User: The target is the integral membrane protein YfiB from Raoultella terrigena.

Target sequence: MLRKYFAPALLAAVFLTGCQAPQGKFSQQQVAAMKSYGFTESNGDWSLGLSDTILFDKNDYRLRPESQQQIHSMASRLASTGITHSRLDGHTDNYGEDGYNEMLSLKRANSVADAWAEGASIPRSNLTTRGLGKKYPIASNDTAKGRAENRRVTVVISTP

Starting minibinder: DDDDDDDLYERIVKKLDEFGDDTEEMFRYFFSVLSEVAKNPNASDSDKDVLIKVYKRYKKGFRDNAEFKKAIAYLAKKSDKFKDLFKYLLEN

Folding the sequences together gives this model.
Amino acid sequence: MLRKYFAPALLAAVFLTGCQAPQGKFSQQQVAAMKSYGFTESNGDWSLGLSDTILFDKNDYRLRPESQQQIHSMASRLASTGITHSRLDGHTDNYGEDGYNEMLSLKRANSVADAWAEGASIPRSNLTTRGLGKKYPIASNDTAKGRAENRRVTVVISTP
Amino acid sequence: DDDDDDDLYERIVKKLDEFGDDTEEMFRYFFSVLSEVAKNPNASDSDKDVLIKVYKRYKKGFRDNAEFKKAIAYLAKKSDKFKDLFKYLLEN
Repeated sequence: MLRKYFAPALLAAVFLTGCQAPQGKFSQQQVAAMKSYGFTESNGDWSLGLSDTILFDKNDYRLRPESQQQIHSMASRLASTGITHSRLDGHTDNYGEDGYNEMLSLKRANSVADAWAEGASIPRSNLTTRGLGKKYPIASNDTAKGRAENRRVTVVISTP
Repeated sequence: DDDDDDDLYERIVKKLDEFGDDTEEMFRYFFSVLSEVAKNPNASDSDKDVLIKVYKRYKKGFRDNAEFKKAIAYLAKKSDKFKDLFKYLLEN
């Protein structure tokens, strides 16, 4: 019986022709899984921004049911490749109050992390969370579109 | 002084109206204004009156925010000034 997904020798042969930028400790399977969910690499870390508008009902830090299901599925898939540790960074736009923004963004990051740990069947302690408030915008706070982009939870996966 | 109140009120209303039905943007902007006024040592009773007037106009949108009461309570606990304003917002 041929098990294509259990024939790593063929994949390894293809892989050996194409190395060798140092990429930390992620396997080809892990990189492919992260890329398939839209993670991008910077300086050896892989990250994915999840929009608060998609994740949460308006004015809430509790996940929408459909978003929880999508997080479960992604977390389970990544865990199956051996990715069992990450950091979740909550971010806001520049409206609101600095201390409150850090607290709200932490609550949102924790909601994602709880769903992630559940979906991946991993200890919650494998996941760290931060509430970073408005400190690290990725878009202009002068437009509604830019503010919506800044309201996000970023998943960061680093080598152990 | 009446001109200053009208200018502040009109600036806030103009911005709030730009958000349309986006109650999260409405609340987050209003929360910014409350925070700035609470920190301003020169803020006056007329500034409070403007904020109450704005609140009354947009109340449904603000209270639609699940975090509204928690955010106002946070400001009330953090701020030395305008505790009567924050009490009004929590109770009404």

Reply: However plausible they sound, the structures and binding effects that follow are computed, not measured.

User: After K to R at position 78, does the binder hold the target more or less avidly?

Reply: More avidly, the prediction says. K78, in binder helix 4, forms a salt bridge with target E97, whereas R78 has no lasting contact. Elsewhere, binder T23 and A66 pick up target K58, but the contacts don't clearly explain the gain. This candidate becomes the current lead.

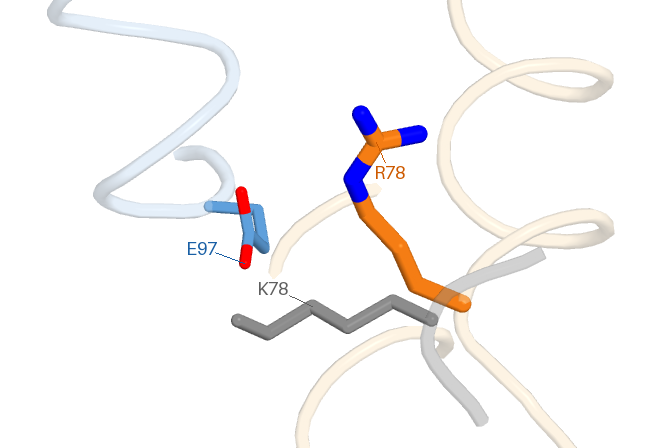
K to R at binder position 78 near target E97, with the old side chain gray, the new one orange and target residues blue. Only one of the repeated predictions is pictured each time, with dashes for its possible hydrogen bonds; the discussion ignores those that don't recur across predictions.

User: Is E to I at position 24 an upgrade?

Reply: No, a large predicted downgrade. In helix 2, E24 rests against target K58. I24 makes a backbone hydrogen bond there and touches target N59, D60 and L104. However, binder S32 loses its hydrogen bond to target G96, and binder T23 leaves K58, so the new packing may come at the expense of the surrounding fit.

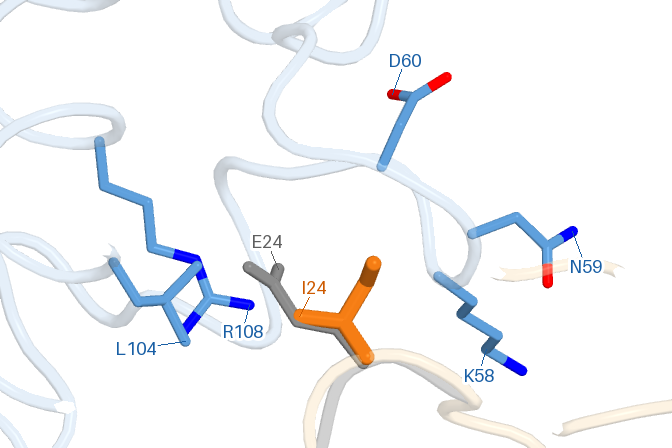
E to I at position 24, the old binder overlaid on the new pose, with target K58, N59, D60 and L104.

User: Hypothetically, would D to F at position 64 make the binder worse or better?

Reply: Worse, as modelled. D64, in helix 3, forms a salt bridge with target K58. Phenylalanine cannot pair with that charge and finds no stable partner. Binder T23 and A66 also let go of K58, which probably adds to the cost.

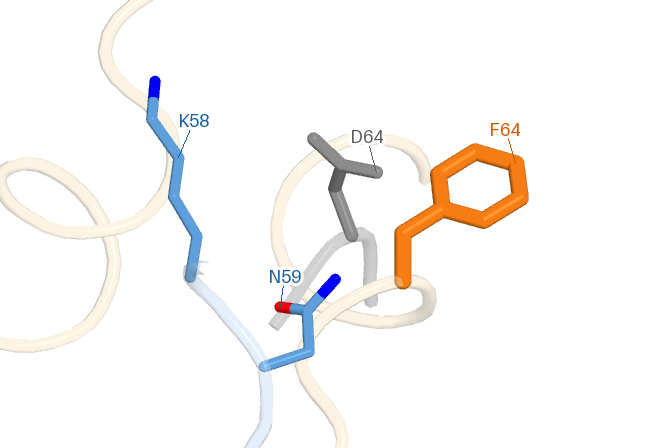
D to F at position 64, with target K58 and N59.

User: What do F to Y at position 27 and F to T at position 31 do to the strength of the complex?

Reply: They are predicted to weaken it greatly. Both sit in helix 2, where F27 only grazes target N59 and F31 lies against target G96, E97 and Y100. The candidate cannot be placed reliably on the target. Trading F31's broad ring for a small polar group is a plausible cause, though neither substitution is tested alone.

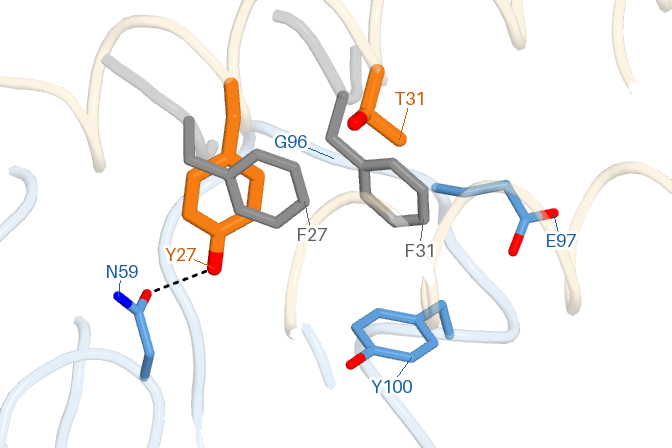
F to Y at 27 and F to T at 31, with target N59, G96, E97 and Y100.

User: Would R to K at position 11 and N to T at position 65 tighten or loosen the grip?

Reply: Loosen it, by prediction. Position 11, in helix 1, has no regular target contact either way. In the binder's loop, N65 hydrogen-bonds to target N59, while the shorter T65 merely touches it. Binder D64 also loses its salt bridge with target K58. These polar losses may outweigh a new bridge from binder K39 to target E97.

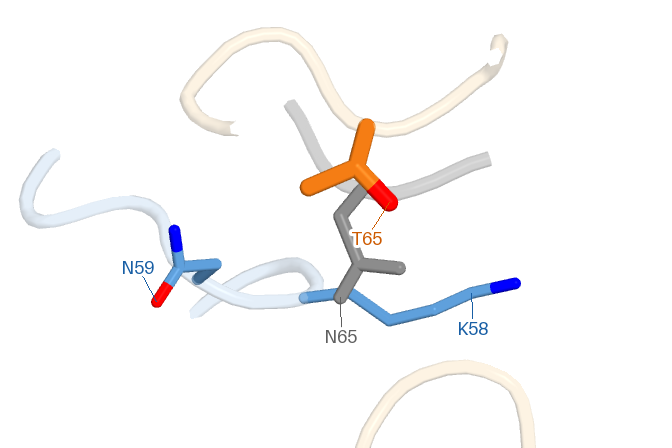
N to T at position 65, with target K58 and N59.

User: After S to H at position 32 and K to D at position 70, is binding more or less avid?

Reply: More avid, the modelling suggests. In helix 2, H32 keeps serine's hydrogen bond to the target's G96 backbone and adds packing against target Y95 and G96. In helix 4, both K70 and D70 just brush target Y100, though an acid may better suit the nearby target K107. Either substitution could be responsible, and both join the current lead.

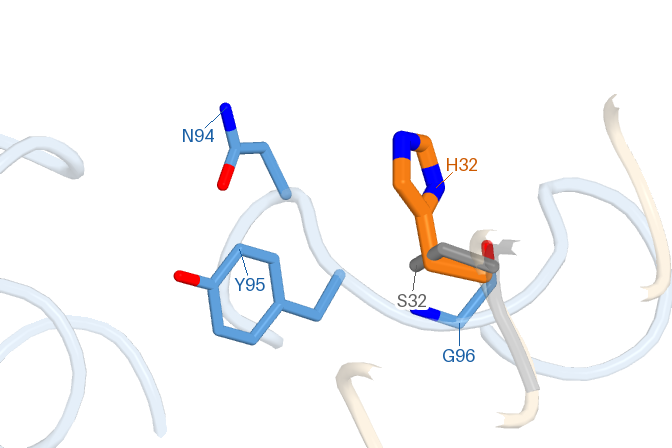
S to H at position 32, with target N94, Y95 and G96.

User: Is E to K at position 24, with A to G at position 71, an upgrade?

Reply: No, a steep computed downgrade. In the current lead, E24 forms a salt bridge with target R151. K24 loses it and brings a positive charge near target R108. In helix 4, A71 sits against target Y100, which glycine hardly reaches. Repulsion and lost packing could both contribute.

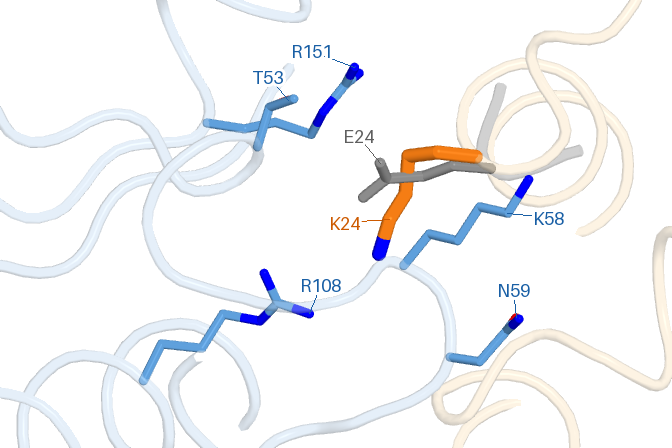
E to K at position 24, with target K58, R108 and R151.

User: Would E to D at position 24 and Y to W at position 74 make a worse binder or a better one?

Reply: Much worse, it is predicted. The shorter D24 still touches target K58 but drops the bridge to target R151. In helix 4, W74 keeps tyrosine's packing on target G99, Y100 and M103 and adds E97, but loses the hydrogen bond to the Y100 backbone. Which substitution costs more is unresolved.

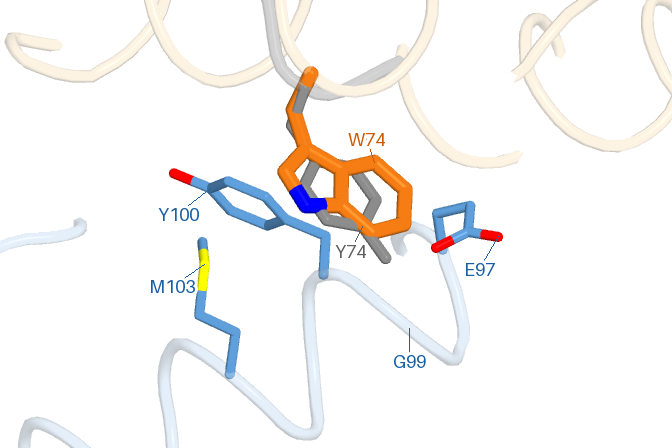
Y to W at position 74, with target E97, G99, Y100 and M103.

User: What do F to L at position 19 and E to K at position 24 do to the complex?

Reply: They weaken it sharply in the model. F19, in helix 1, packs against target Y95, whereas L19 only skims target R147. K24 gains a salt bridge with target D60 but again sits near target R108. Both candidates with this lysine fare badly, which hints at repulsion, although each carries another substitution.

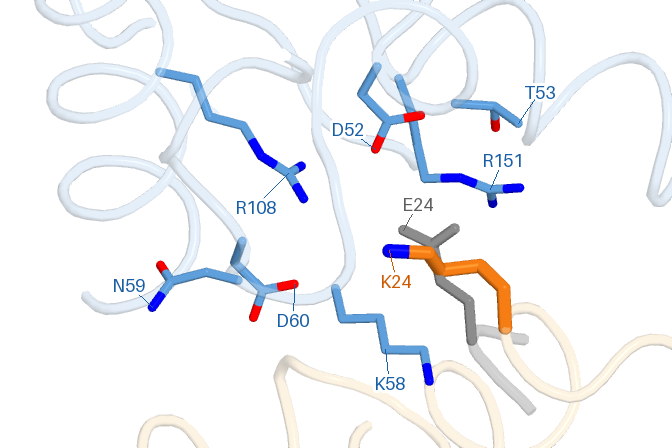
E to K at position 24, with target D60, R108 and R151.

User: Would S to L at position 35 tighten or loosen the grip?

Reply: The expected grip is far looser. S35, in helix 2, touches target E97, and L35 reaches G96 too. Yet binder F31 loses E97, binder F19 loses target Y95, and binder R28 loses its backbone hydrogen bond with G96. The bulkier leucine may nudge the helix out of place.

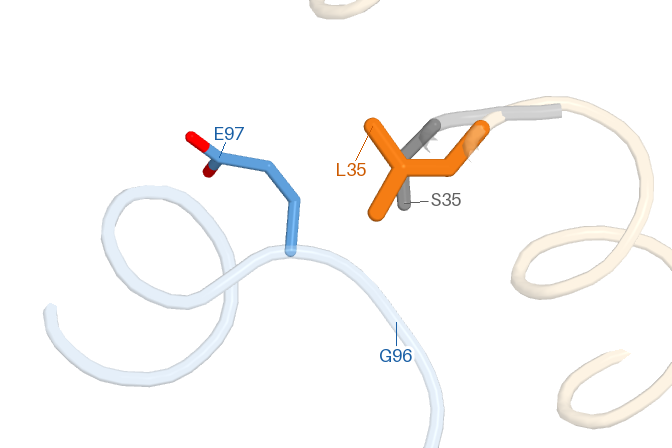
S to L at position 35, with target G96 and E97.

User: After S to R at position 35 and L to M at position 75, is binding more or less avid?

Reply: Far less avid, by prediction. R35 packs on target G96 and E97 and forms a salt bridge with D98, but approaches the target's positive K134. In helix 4, M75 presses on E97, which leucine scarcely meets. Binder F19 and R28 lose contacts much as they do with L35, consistent with crowding at 35, though M75 may share the blame.

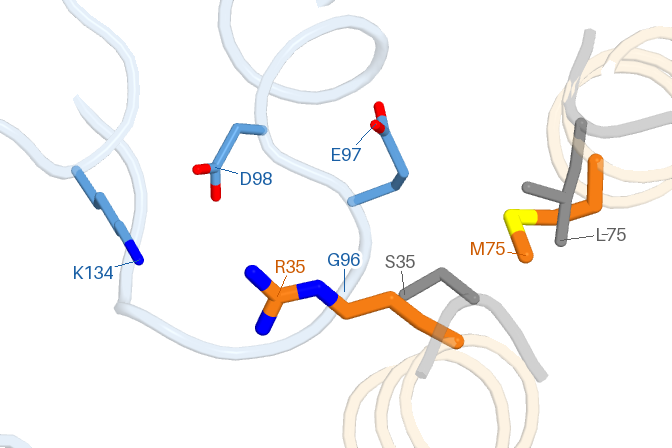
S to R at 35 and L to M at 75, with target G96, E97, D98 and K134.

User: Is R to H at position 28, with A to V at position 71, an upgrade?

Reply: No, a major predicted downgrade. From helix 2, R28 forms a salt bridge with target D93 and hydrogen bonds with target N101 and the backbone of Y95 and G96. The shorter, mostly neutral H28 retains only packing on Y95. V71 touches target Y100 as alanine does. The lost arginine network is the likelier cause, but it is not isolated.

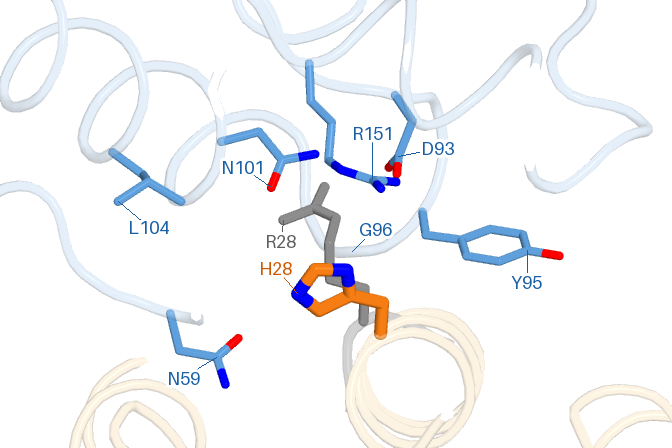
R to H at position 28, with target D93, Y95, G96 and N101.

User: Hypothetically, is the binder worse or better with Y to P at position 29?

Reply: Far worse, as computed. Both residues touch target Y95, but proline lacks the aromatic ring and cannot donate a backbone hydrogen bond within helix 2. It may distort that helix, and binder D64 and A66 also lose their bonds to target K58.

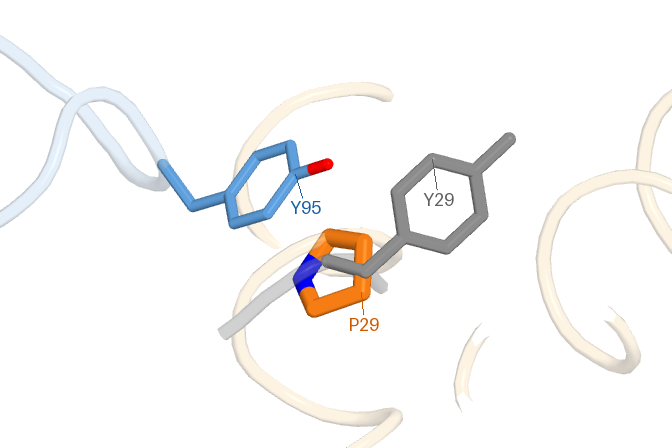
Y to P at position 29, with target Y95.

User: What does E to K at position 67 do to the strength of the complex?

Reply: It weakens it substantially, the prediction says. E67, in helix 4, packs against target N59 and Y61 and makes a backbone hydrogen bond with N59. K67 gives these up and lies against target R108, where the like charges probably repel.

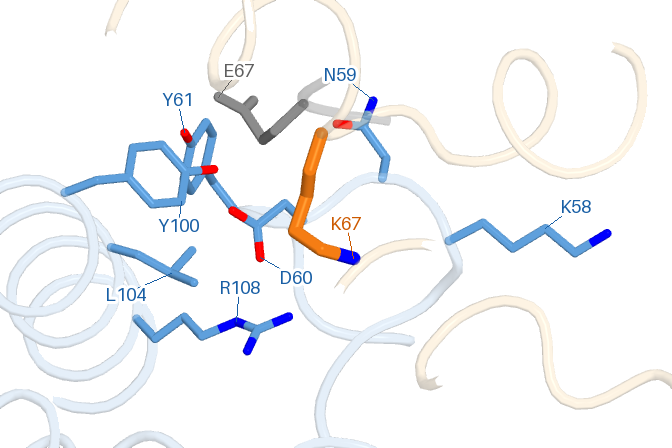
E to K at position 67, with target N59, Y61 and R108.

User: Would E to I at position 25 and N to E at position 65 tighten or loosen the grip?

Reply: Loosen it greatly, as modelled. E25, in helix 2, forms salt bridges with target R147 and R151, while I25 offers only packing on target Y95 and R147. E65 preserves the hydrogen bond to target N59 and adds contact with K58. That points tentatively to the lost charge at 25, which a new bridge from binder D22 to R151 apparently cannot offset.

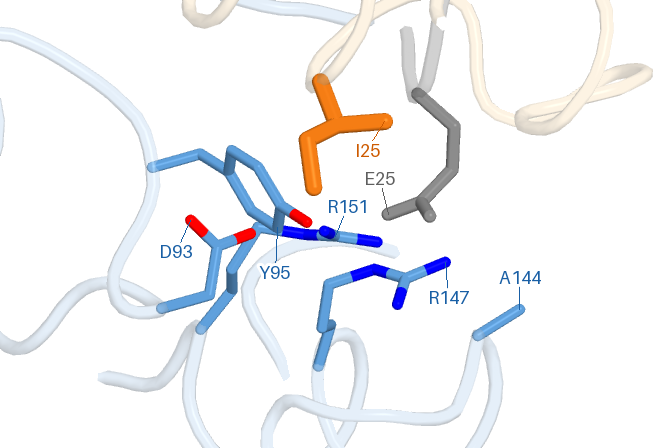
E to I at position 25, with target Y95, R147 and R151.

User: After F to Y at position 19 and H to I at position 32, is binding more or less avid?

Reply: Much less avid, the computation suggests. F19 and H32 both rest on target Y95, and H32 hydrogen-bonds to target G96. Isoleucine's side chain cannot make such a bond, but the candidate has no dependable placement, so the cause remains uncertain.

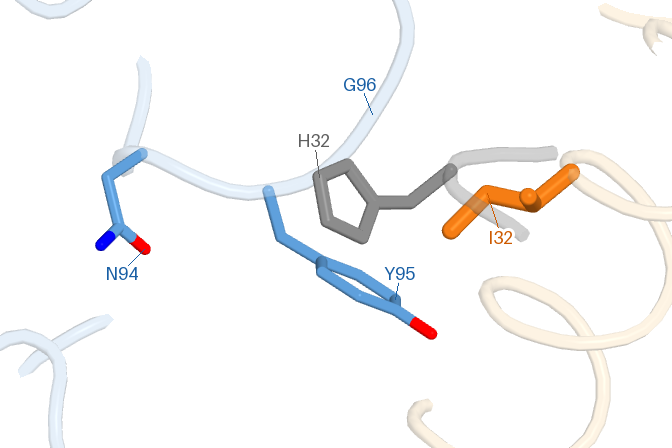
H to I at position 32, with target N94, Y95 and G96.

User: Is T to Y at position 23, with E to F at position 67, an upgrade?

Reply: No, a severe predicted downgrade. T23, in helix 2, touches target K58, and E67 lies against target N59 and Y61. Bulky rings may fit poorly along this polar loop, but no trustworthy arrangement of the complex emerges to show it.

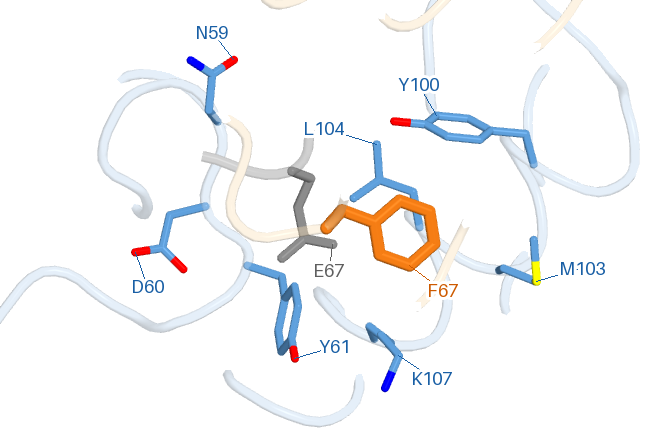
E to F at position 67, with target N59, Y61 and Y100.

User: Would E to I at position 24 and A to G at position 66 make the binder worse or better?

Reply: Better, by prediction. I24 gives up the salt bridge with target R151 and packs on target N59. In the binder's loop, G66 loses alanine's contact with target D60 but keeps the backbone hydrogen bond to K58. Binder E67 gains a hydrogen bond to N59 and packing on target L104. I24 fares badly on its own earlier, so context seems to matter: glycine may let the loop adjust, or H32 and D70 may help. This candidate becomes the current lead.

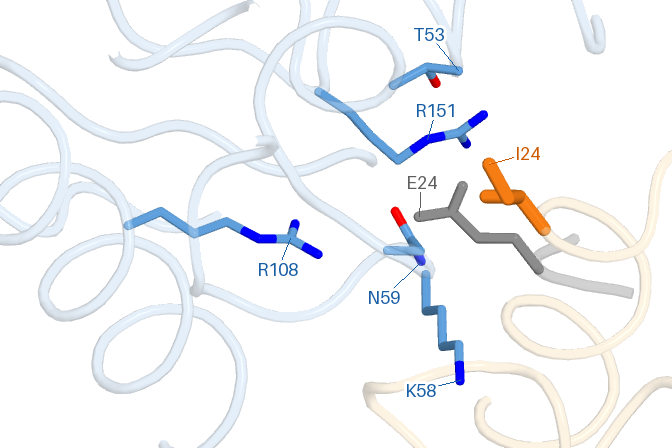
E to I at position 24, with target K58, N59 and R151.

User: Which design comes out best overall?

Reply: That last candidate, predicted to bind far better than the start. It carries I24, H32, G66, D70 and R78.

Final sequence: DDDDDDDLYERIVKKLDEFGDDTIEMFRYFFHVLSEVAKNPNASDSDKDVLIKVYKRYKKGFRDNGEFKDAIAYLAKRSDKFKDLFKYLLEN

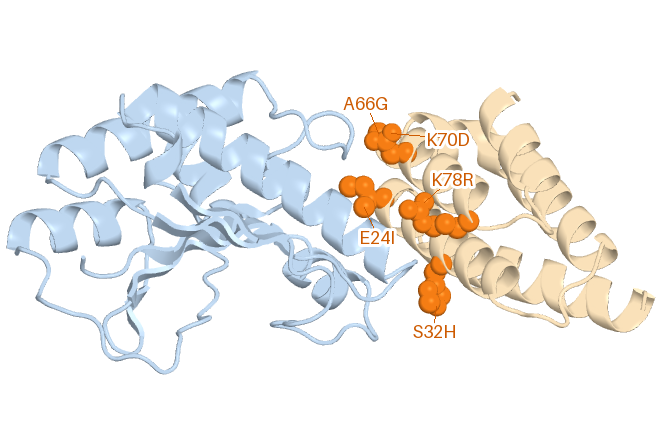
The final complex, target pale blue and binder pale orange, with side chains that differ from the start as orange spheres.

User: What does this target want from a binder?

Reply: The predictions favor an interface carried by helices 2 and 4 and the loop preceding helix 4. In helix 2, they favor an acid at 25 for target R147 and R151, and arginine at 28 for target D93, Y95 and N101. Rings at 29, 31 and 32 cover target Y95, G96 and Y100, with H32 also hydrogen-bonding to G96.

In the loop, N65 and G66 hydrogen-bond to target N59 and K58, respectively. In helix 4, E67, A71 and Y74 surround target Y100, and D70 pairs with target K107 in the final model.

The predictions disfavor lysine at 24 or 67 near target R108, bulk at 35, proline at 29 and phenylalanine at 64. Isoleucine at 24 is favored only in company with other substitutions, and several of these preferences rest on paired changes whose separate effects remain unknown.